Interviewer: A methionine stands out at this site on the target, a bacterial MarR family transcriptional regulator. Here are the sequences.

Target: MSPSEPKPLPTRHEGPSESPGFLLWRISNSWQREQRAALQPLGLTHTQFVMLAVATWFGAQEPLTQARLSQLTGSDPMTTSQVVRTLLANGLFVREIHPTDTRAKIISVSEAGRDIAQKAIVVVEEVDRRFFAALGEQQSSLVGLFQTLLEKRHHTD

Starting binder: SLLDELIRFFDGLSREEKLEAYKAFAYWWVYGSPGEPSPEALAFMDYLQDWEEDYLEEVAEEAAQ

Predicted starting complex, target first:
């Protein structure tokens, strides 16, 4: 759209392709579509995979509660609750009483959950490799920019 | 402690009020939190979600009757 034409919206951008928010939305949708397709033969949604992978990784370092899992994945608590219930019902998660705080329960990955997560990470990382391949040497710069954005999300006034 | 006070307040609510309090706290967690949740907020969310398990079982049993 040329600069002399009236814009249909009161935007500061010349068009949608210059909006970082719109680009992020489009990139995320494309990436999730490819990840869902790669995970579908394993019978996993992408969110189920993320919960399994994060629980496997961080569960080796500390006992995890469901709220901690929500924090680590960035998923909202109600979505996390729904996905954890599904993974428990499918035998991929196990729930136990927290060893030092009997009001809390820990979530861990079962043997079956670990087996599926190990298969899933292979296909997920191959999707990532292909999806970000166009960036070449800029991939590390993008990771840094994402980390900066995530760090600022935790800082408010 | 703050956690104990939150639990006492929550335990005194009706079932309907508890569901609304849980939804409000989950909304705050996503949109209102000033940063990473405190240990008390994490523990309270875990308590609420433990309550949610019982609530969902109750609703399922009522629907099956």
């Amino acid at each position: 759209m040329s600069p002399s034409e009236p814009k249909p919206l009161p935007t500061r951008h010349e068009g949608p392709s210059e909006s970082p928010g719109f680009l992020l939305w489009r990139i995320s949708n494309s990436w999730q579509r490819e990840q869902r397709a790669a995970l579908q033969p394993l019978g996993l949604t992408h969110t189920q995979f993320v919960m399994l992978a994060v629980a496997t990784w961080f569960g080796a370092q500390e006992p995890l509660t469901q709220a901690r899992l929500s924090q680590l994945t960035g998923s909202d608590p109600m979505t996390t609750s729904q996905v954890v219930r599904t993974l428990l019902a499918n035998g991929l998660f196990v729930r136990e009483i927290h060893p030092t705080d009997t009001r809390a329960k820990i979530i861990s990955v079962s043997e079956a959950g670990r087996d599926i997560a190990q298969k899933a990470i292979v296909v997920v990382e191959e999707v990532d490799r292909r999806f970000f391949a166009a960036l070449g040497e800029q991939q590390s710069s993008l990771v840094g920019l994402f980390q900066t954005l995530l760090e600022k999300r935790h800082h408010t006034d | 402690s703050l956690l104990d006070e939150l639990i006492r307040f929550f335990d005194g609510l009706s079932r309907e009020e508890k569901l609304e309090a849980y939804k409000a706290f989950a909304y705050w967690w996503v949109y209102g939190s000033p940063g990473e949740p405190s240990p008390e907020a994490l523990a309270f969310m875990d308590y609420l979600q433990d309550w949610e398990e019982d609530y969902l079982e109750e609703v399922a049993e009522e629907a099956a009757q």

What lies around that methionine?

Designer: It is the target's M78, which sits with P77 in a helix, giving a nonpolar patch for the binder's second helix. The binder's third helix runs past the target's T65, Q66 and A67 toward the positively charged R85 and R95. All the structures and binding effects here are computed, not measured.

Interviewer: In the first trial, is L56P likely to harm binding?

Designer: Yes, it is likely harmful. The binder's L56, in the third helix, rests against the target's R85, and with proline there is no reliable bound arrangement. Proline lacks the backbone NH that a helix needs, so it probably distorts this stretch.

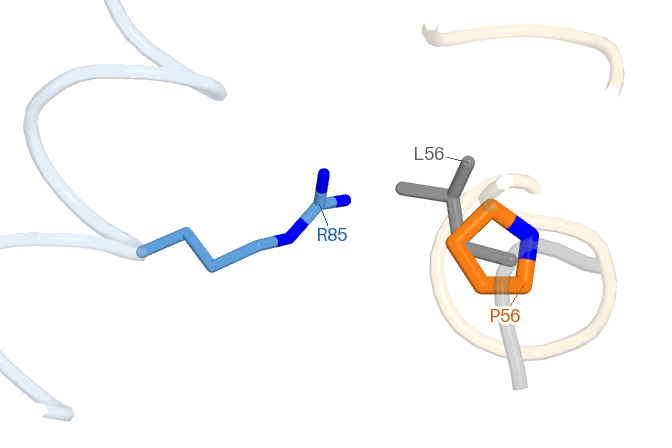
The L56P change beside the target's R85, with the old side chain gray, the new one orange and target residues blue. In every panel, a dashed line is a polar contact in that particular model; a bond that most other predictions lack is treated as absent in the text.

Interviewer: Summarise the binding consequence of Y22F+E52K.

Designer: Reduced predicted binding, with the binder's placement uncertain. Its Y22, in the second helix, lies against the target's M78, while its E52, in the third, hydrogen-bonds to S81 and forms a salt bridge with R85. Lysine may repel that arginine, but the changes come together, so neither can be singled out.

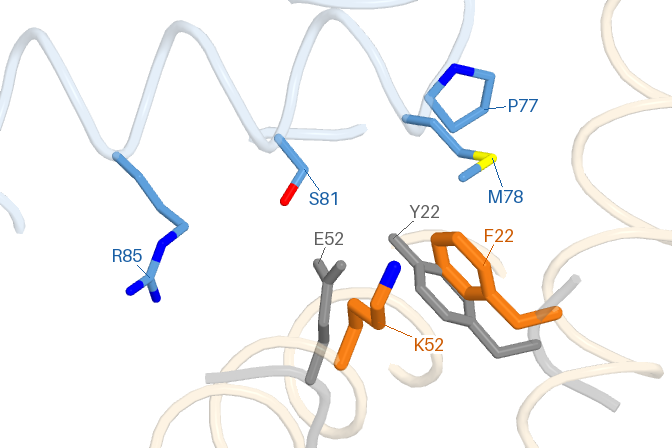
Y22F+E52K with the target's P77, M78, S81 and R85.

Interviewer: What is the net effect of G35S+E53W?

Designer: A predicted gain, and this becomes the parent sequence, the design that further changes build on. In the binder's loop, G35 grazes the target's H154, whereas serine meets H155. In the third helix, E53 gives up salt bridges to R85 and R95, and tryptophan lies against both and against L88. A broad ring can suit arginine's flat charged group and nonpolar stem. The binder's D50 also pairs with R95, while its D46 loses a hydrogen bond to Q66's backbone. This trial alone cannot divide the credit.

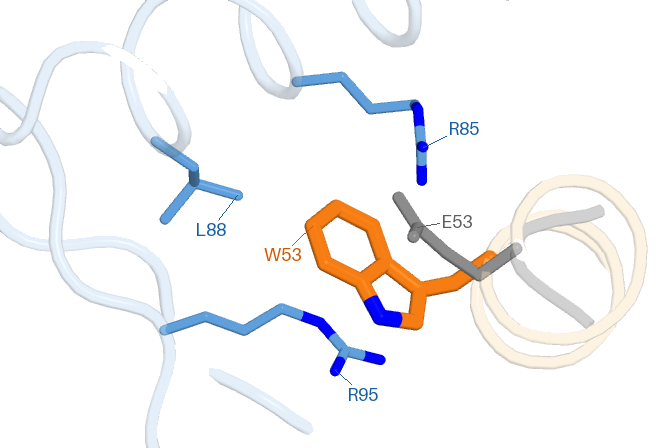
E53W among the target's R85, L88 and R95.

Interviewer: Does E57R weaken binding?

Designer: Yes, severely, in the prediction. The binder's E57, in the third helix, forms a salt bridge with the target's R85. Arginine sets like charges together, which may be why no dependable complex emerges.

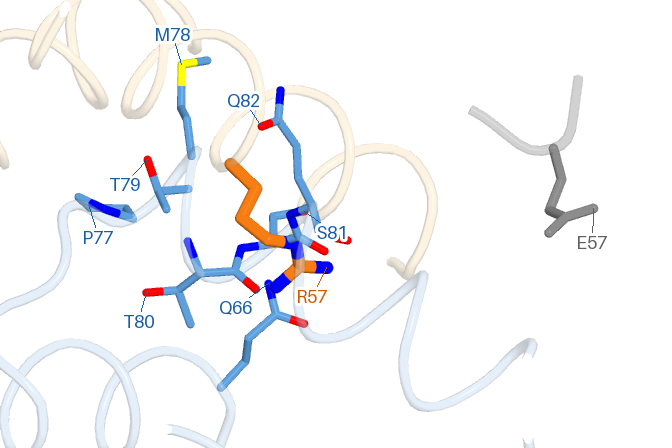
E57R laid onto the parent's pose, with the target's Q66 and P77 through Q82.

Interviewer: Tell me plainly whether E36W helps or harms.

Designer: It is predicted to harm. The binder's loop residue E36 only brushes the target's Q71, while tryptophan leans on Q71 and H154. That added contact does not explain the loss.

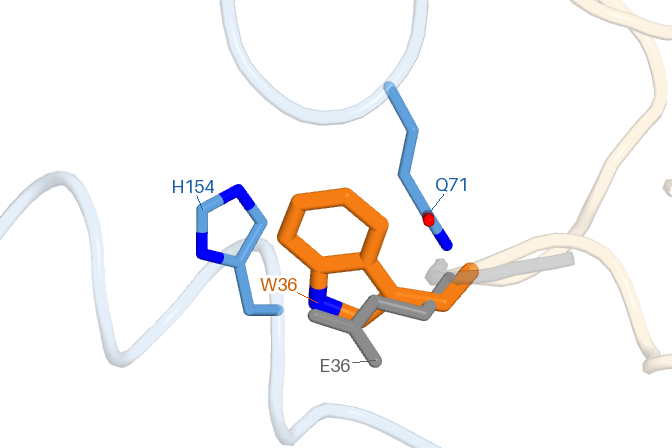
E36W near the target's Q71 and H154.

Interviewer: A basic question: what does D50F do to affinity?

Designer: It reduces the predicted affinity. The binder's D50, in the third helix, forms salt bridges with R95 and K105 on the target's strands. Phenylalanine keeps only a contact with K105, and the binder's A26 loses touch with M78. The ring apparently cannot replace the charge pairing.

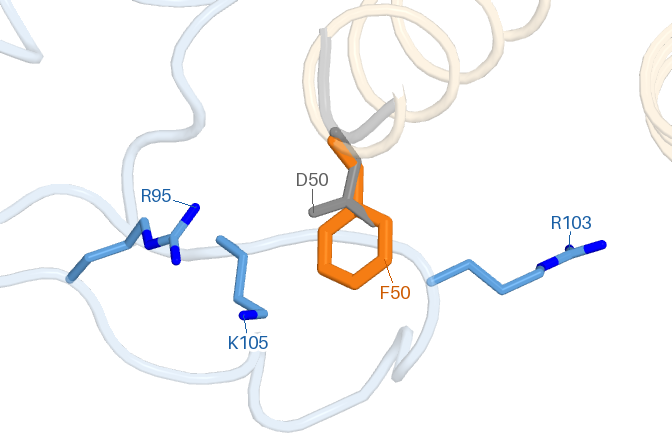
D50F with the target's R95, R103 and K105.

Interviewer: Is K23R likely to be harmful?

Designer: No, it is likely neutral, and the parent keeps lysine. Both long side chains reach from the binder's second helix to the target's M78, so they seem to do the same job. The binder's E52 gains a salt bridge with R85, without evident benefit.

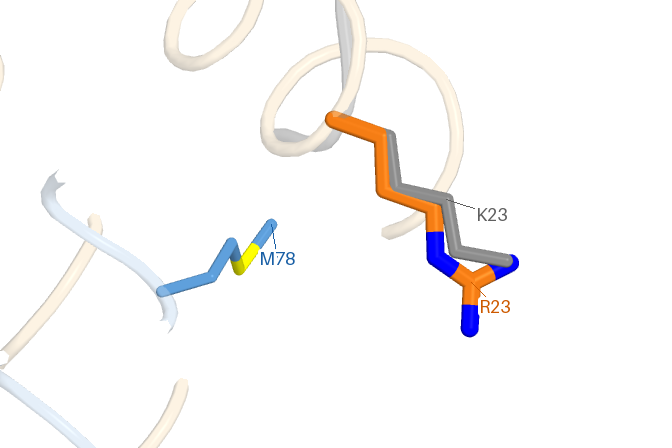
K23R next to the target's M78.

Interviewer: How would you summarise L42N?

Designer: Weaker modelled binding. The binder's L42, in the third helix, sits against the target's A67. Asparagine keeps that contact and hydrogen-bonds to Q71, and the binder's D46 regains its bond to Q66's backbone. The contacts alone do not account for the drop, though a small polar group may cover alanine less well.

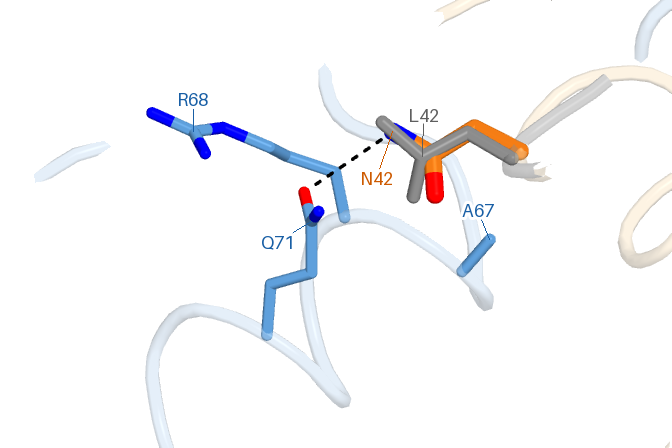
L42N with the target's A67, R68 and Q71.

Interviewer: What is the net effect of altering the parent sequence to Y22V+E52S?

Designer: A large predicted loss, with no trustworthy placement. In the parent, Y22 meets the target's M78 and E52 hydrogen-bonds to S81. Both replacements are shorter and may fail to reach, but their effects cannot be separated.

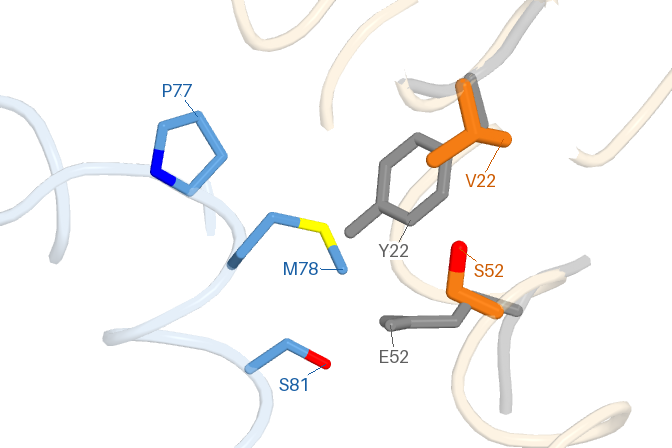
Y22V+E52S with the target's P77, M78 and S81.

Interviewer: Does the reversal S35G weaken binding?

Designer: No, computed binding looks unaffected, and serine stays. Glycine loses the loop's contact with the target's H155 and finds no lasting substitute. Since this leaves E53W as the only difference from the start, the tryptophan appears responsible for the earlier gain.

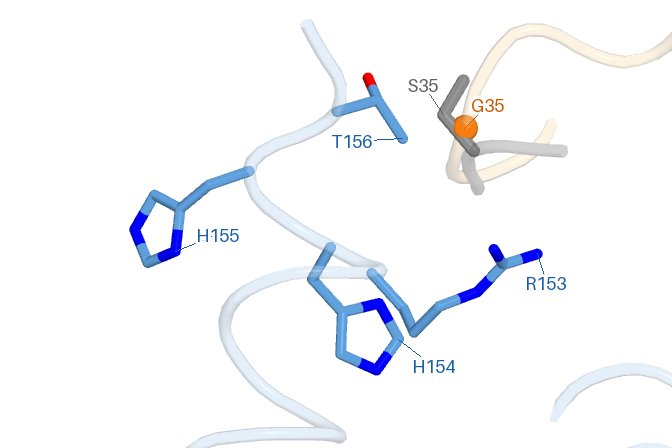
S35G near the target's R153, H154, H155 and T156.

Interviewer: Plainly, does D46P help or harm?

Designer: It harms predicted binding badly. The binder's D46 nestles against the target's T65 and A67, hydrogen-bonding to T65 and to A67's backbone. Proline cannot offer that carboxylate and may also bend the third helix. Either could explain why no convincing complex forms.

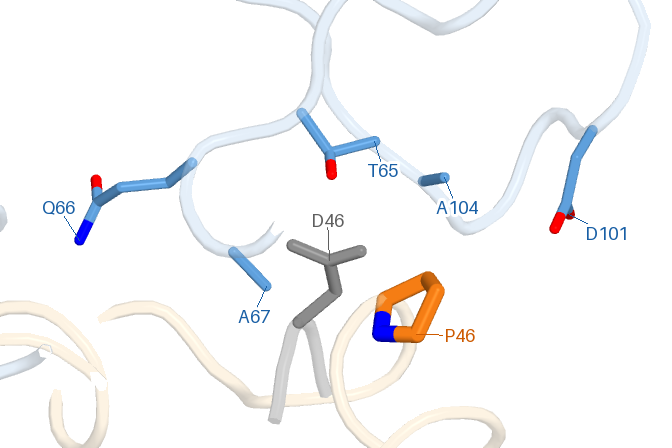
D46P laid onto the parent's pose, with the target's T65, Q66, A67, D101 and A104.

Interviewer: What does V30L do to affinity?

Designer: It leaves the expected affinity about the same, so valine remains. Either residue, in the binder's second helix, touches D76 in a target loop, while with leucine the binder's D46 slips off A67. The extra bulk seems to add nothing.

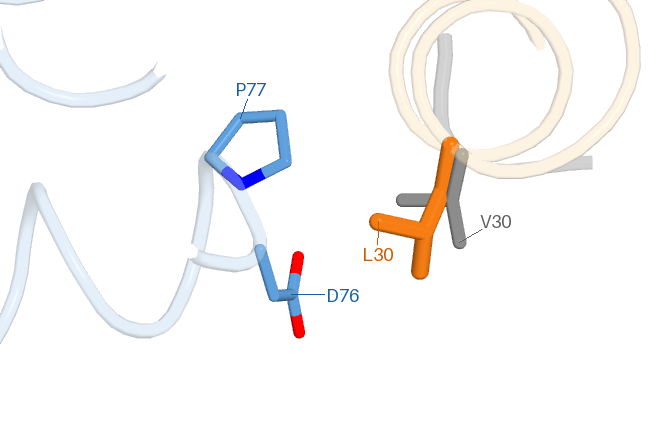
V30L beside the target's D76 and P77.

Interviewer: Is S35D+L56W likely to be harmful?

Designer: Yes, likely so. Serine's contact with the target's H155 becomes aspartate's faint brush with H155 and T156, and tryptophan meets R85 as leucine does. The binder's Q49 gains a hydrogen bond to A67's backbone, while D46 loses its snug fit against A67. The cost cannot be assigned to either change alone.

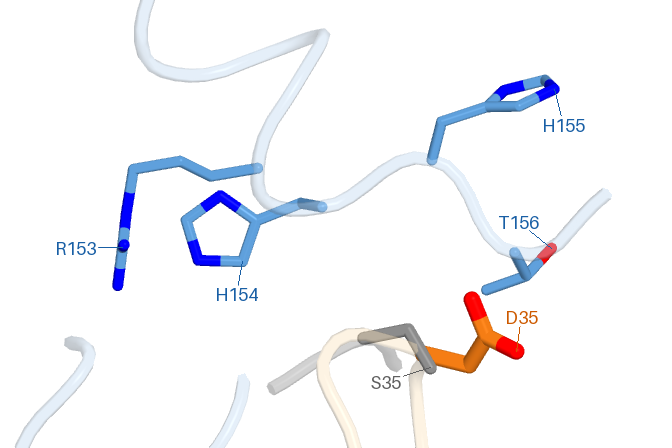
S35D with the target's R153, H154, H155 and T156.

Interviewer: Summarise what Q49L means for binding.

Designer: Enhanced predicted binding, giving a new parent sequence. The binder's Q49, in the third helix, hydrogen-bonds to the target's Q66 and to P77's backbone. Leucine instead fits against Q66, A67 and P77, and covering that largely nonpolar surface probably outweighs those bonds. Elsewhere the binder's W29 bonds to S70, D46 to Q66's backbone, and E52 pairs with R85, although A26 leaves M78.

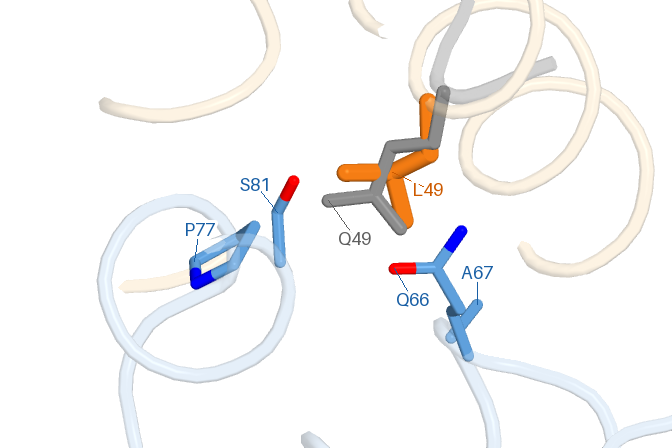
Q49L among the target's Q66, A67, P77 and S81.

Interviewer: And the net effect of E52Q?

Designer: A loss in computed binding. Glutamate hydrogen-bonds to the target's S81 and pairs with R85, whereas glutamine scarcely reaches S81. Their shapes are similar, so the negative charge probably matters. That also fits the losses in the paired changes that put lysine or serine here.

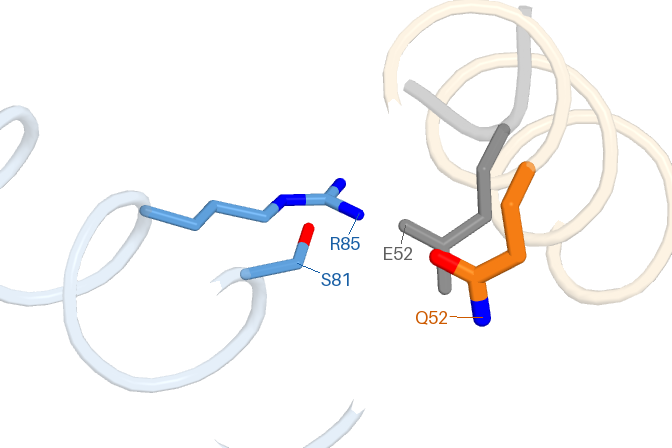
E52Q with the target's S81 and R85.

Interviewer: Does Y22F+M45L weaken binding?

Designer: No, it looks unaffected in the prediction, and the parent stands. Phenylalanine still meets the target's M78, and leucine, in the third helix, covers A67 and P77 as methionine does. The binder's W29 loses contact with A67, and E52 its salt bridge with R85, so that bridge may not be all glutamate offers. Tolerance of Y22F here points toward E52K as the cause of that earlier loss, without proving it.

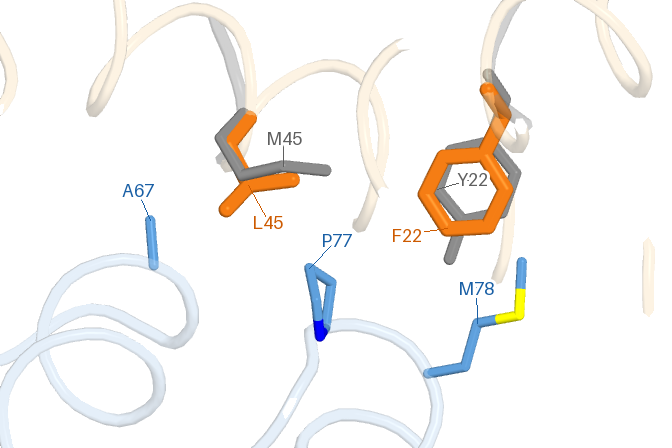
Y22F+M45L with the target's A67, P77 and M78.

Interviewer: Tell me plainly whether L42Y helps or harms.

Designer: It is predicted to help, and it is carried forward. Leucine touches only the target's A67, while tyrosine spreads across A67, R68 and Q71 and hydrogen-bonds to R68. The binder's P37 also settles against Q71. Given asparagine's result, this position seems to reward broad coverage more than a hydrogen bond alone.

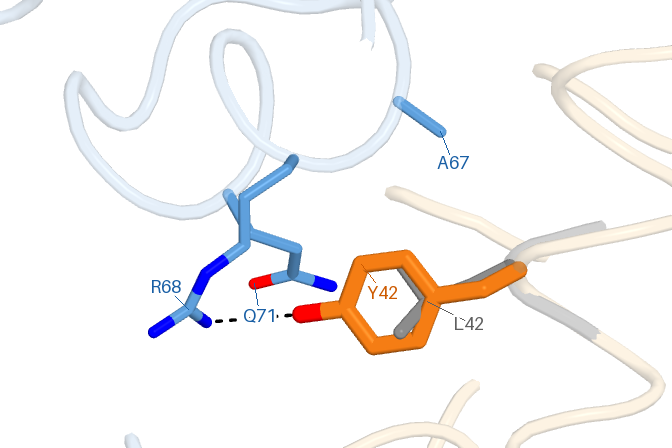
L42Y with the target's A67, R68 and Q71.

Interviewer: Which design is best overall?

Designer: The one carrying G35S+L42Y+Q49L+E53W. Its predicted binding is far better than the starting binder's, and its interface is modelled with confidence.

Final binder: SLLDELIRFFDGLSREEKLEAYKAFAYWWVYGSPSEPSPEAYAFMDYLLDWEWDYLEEVAEEAAQ

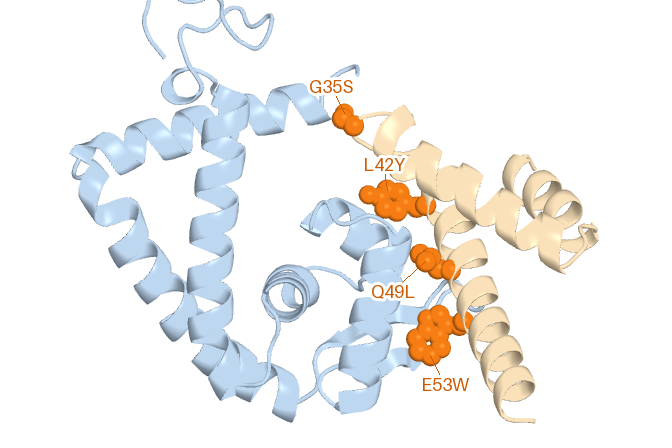
The whole final complex, with the target pale blue, the binder pale orange and the side chains that differ from the start as orange spheres.

Interviewer: So what does this target want from a binder?

Designer: The predictions favor an intact third helix carrying most of the interface. It places tyrosine at binder position 42 across the target's A67, R68 and Q71, leucine at 49 against Q66, A67 and P77, and tryptophan at 53 over R85, L88 and R95. They also favor acidic binder residues: D46 at T65 and the neighboring backbone, D50 at R95 and K105, E52 at S81, and E57 near R85.

The second helix covers the target's P77 and M78, and conservative swaps look tolerated at binder positions 22, 23 and 30, as at 45 in the third helix. The predictions disfavor proline at 46 or 56, positive charge facing R85, removing the acid at 50 or 52, asparagine at 42, and tryptophan at loop position 36.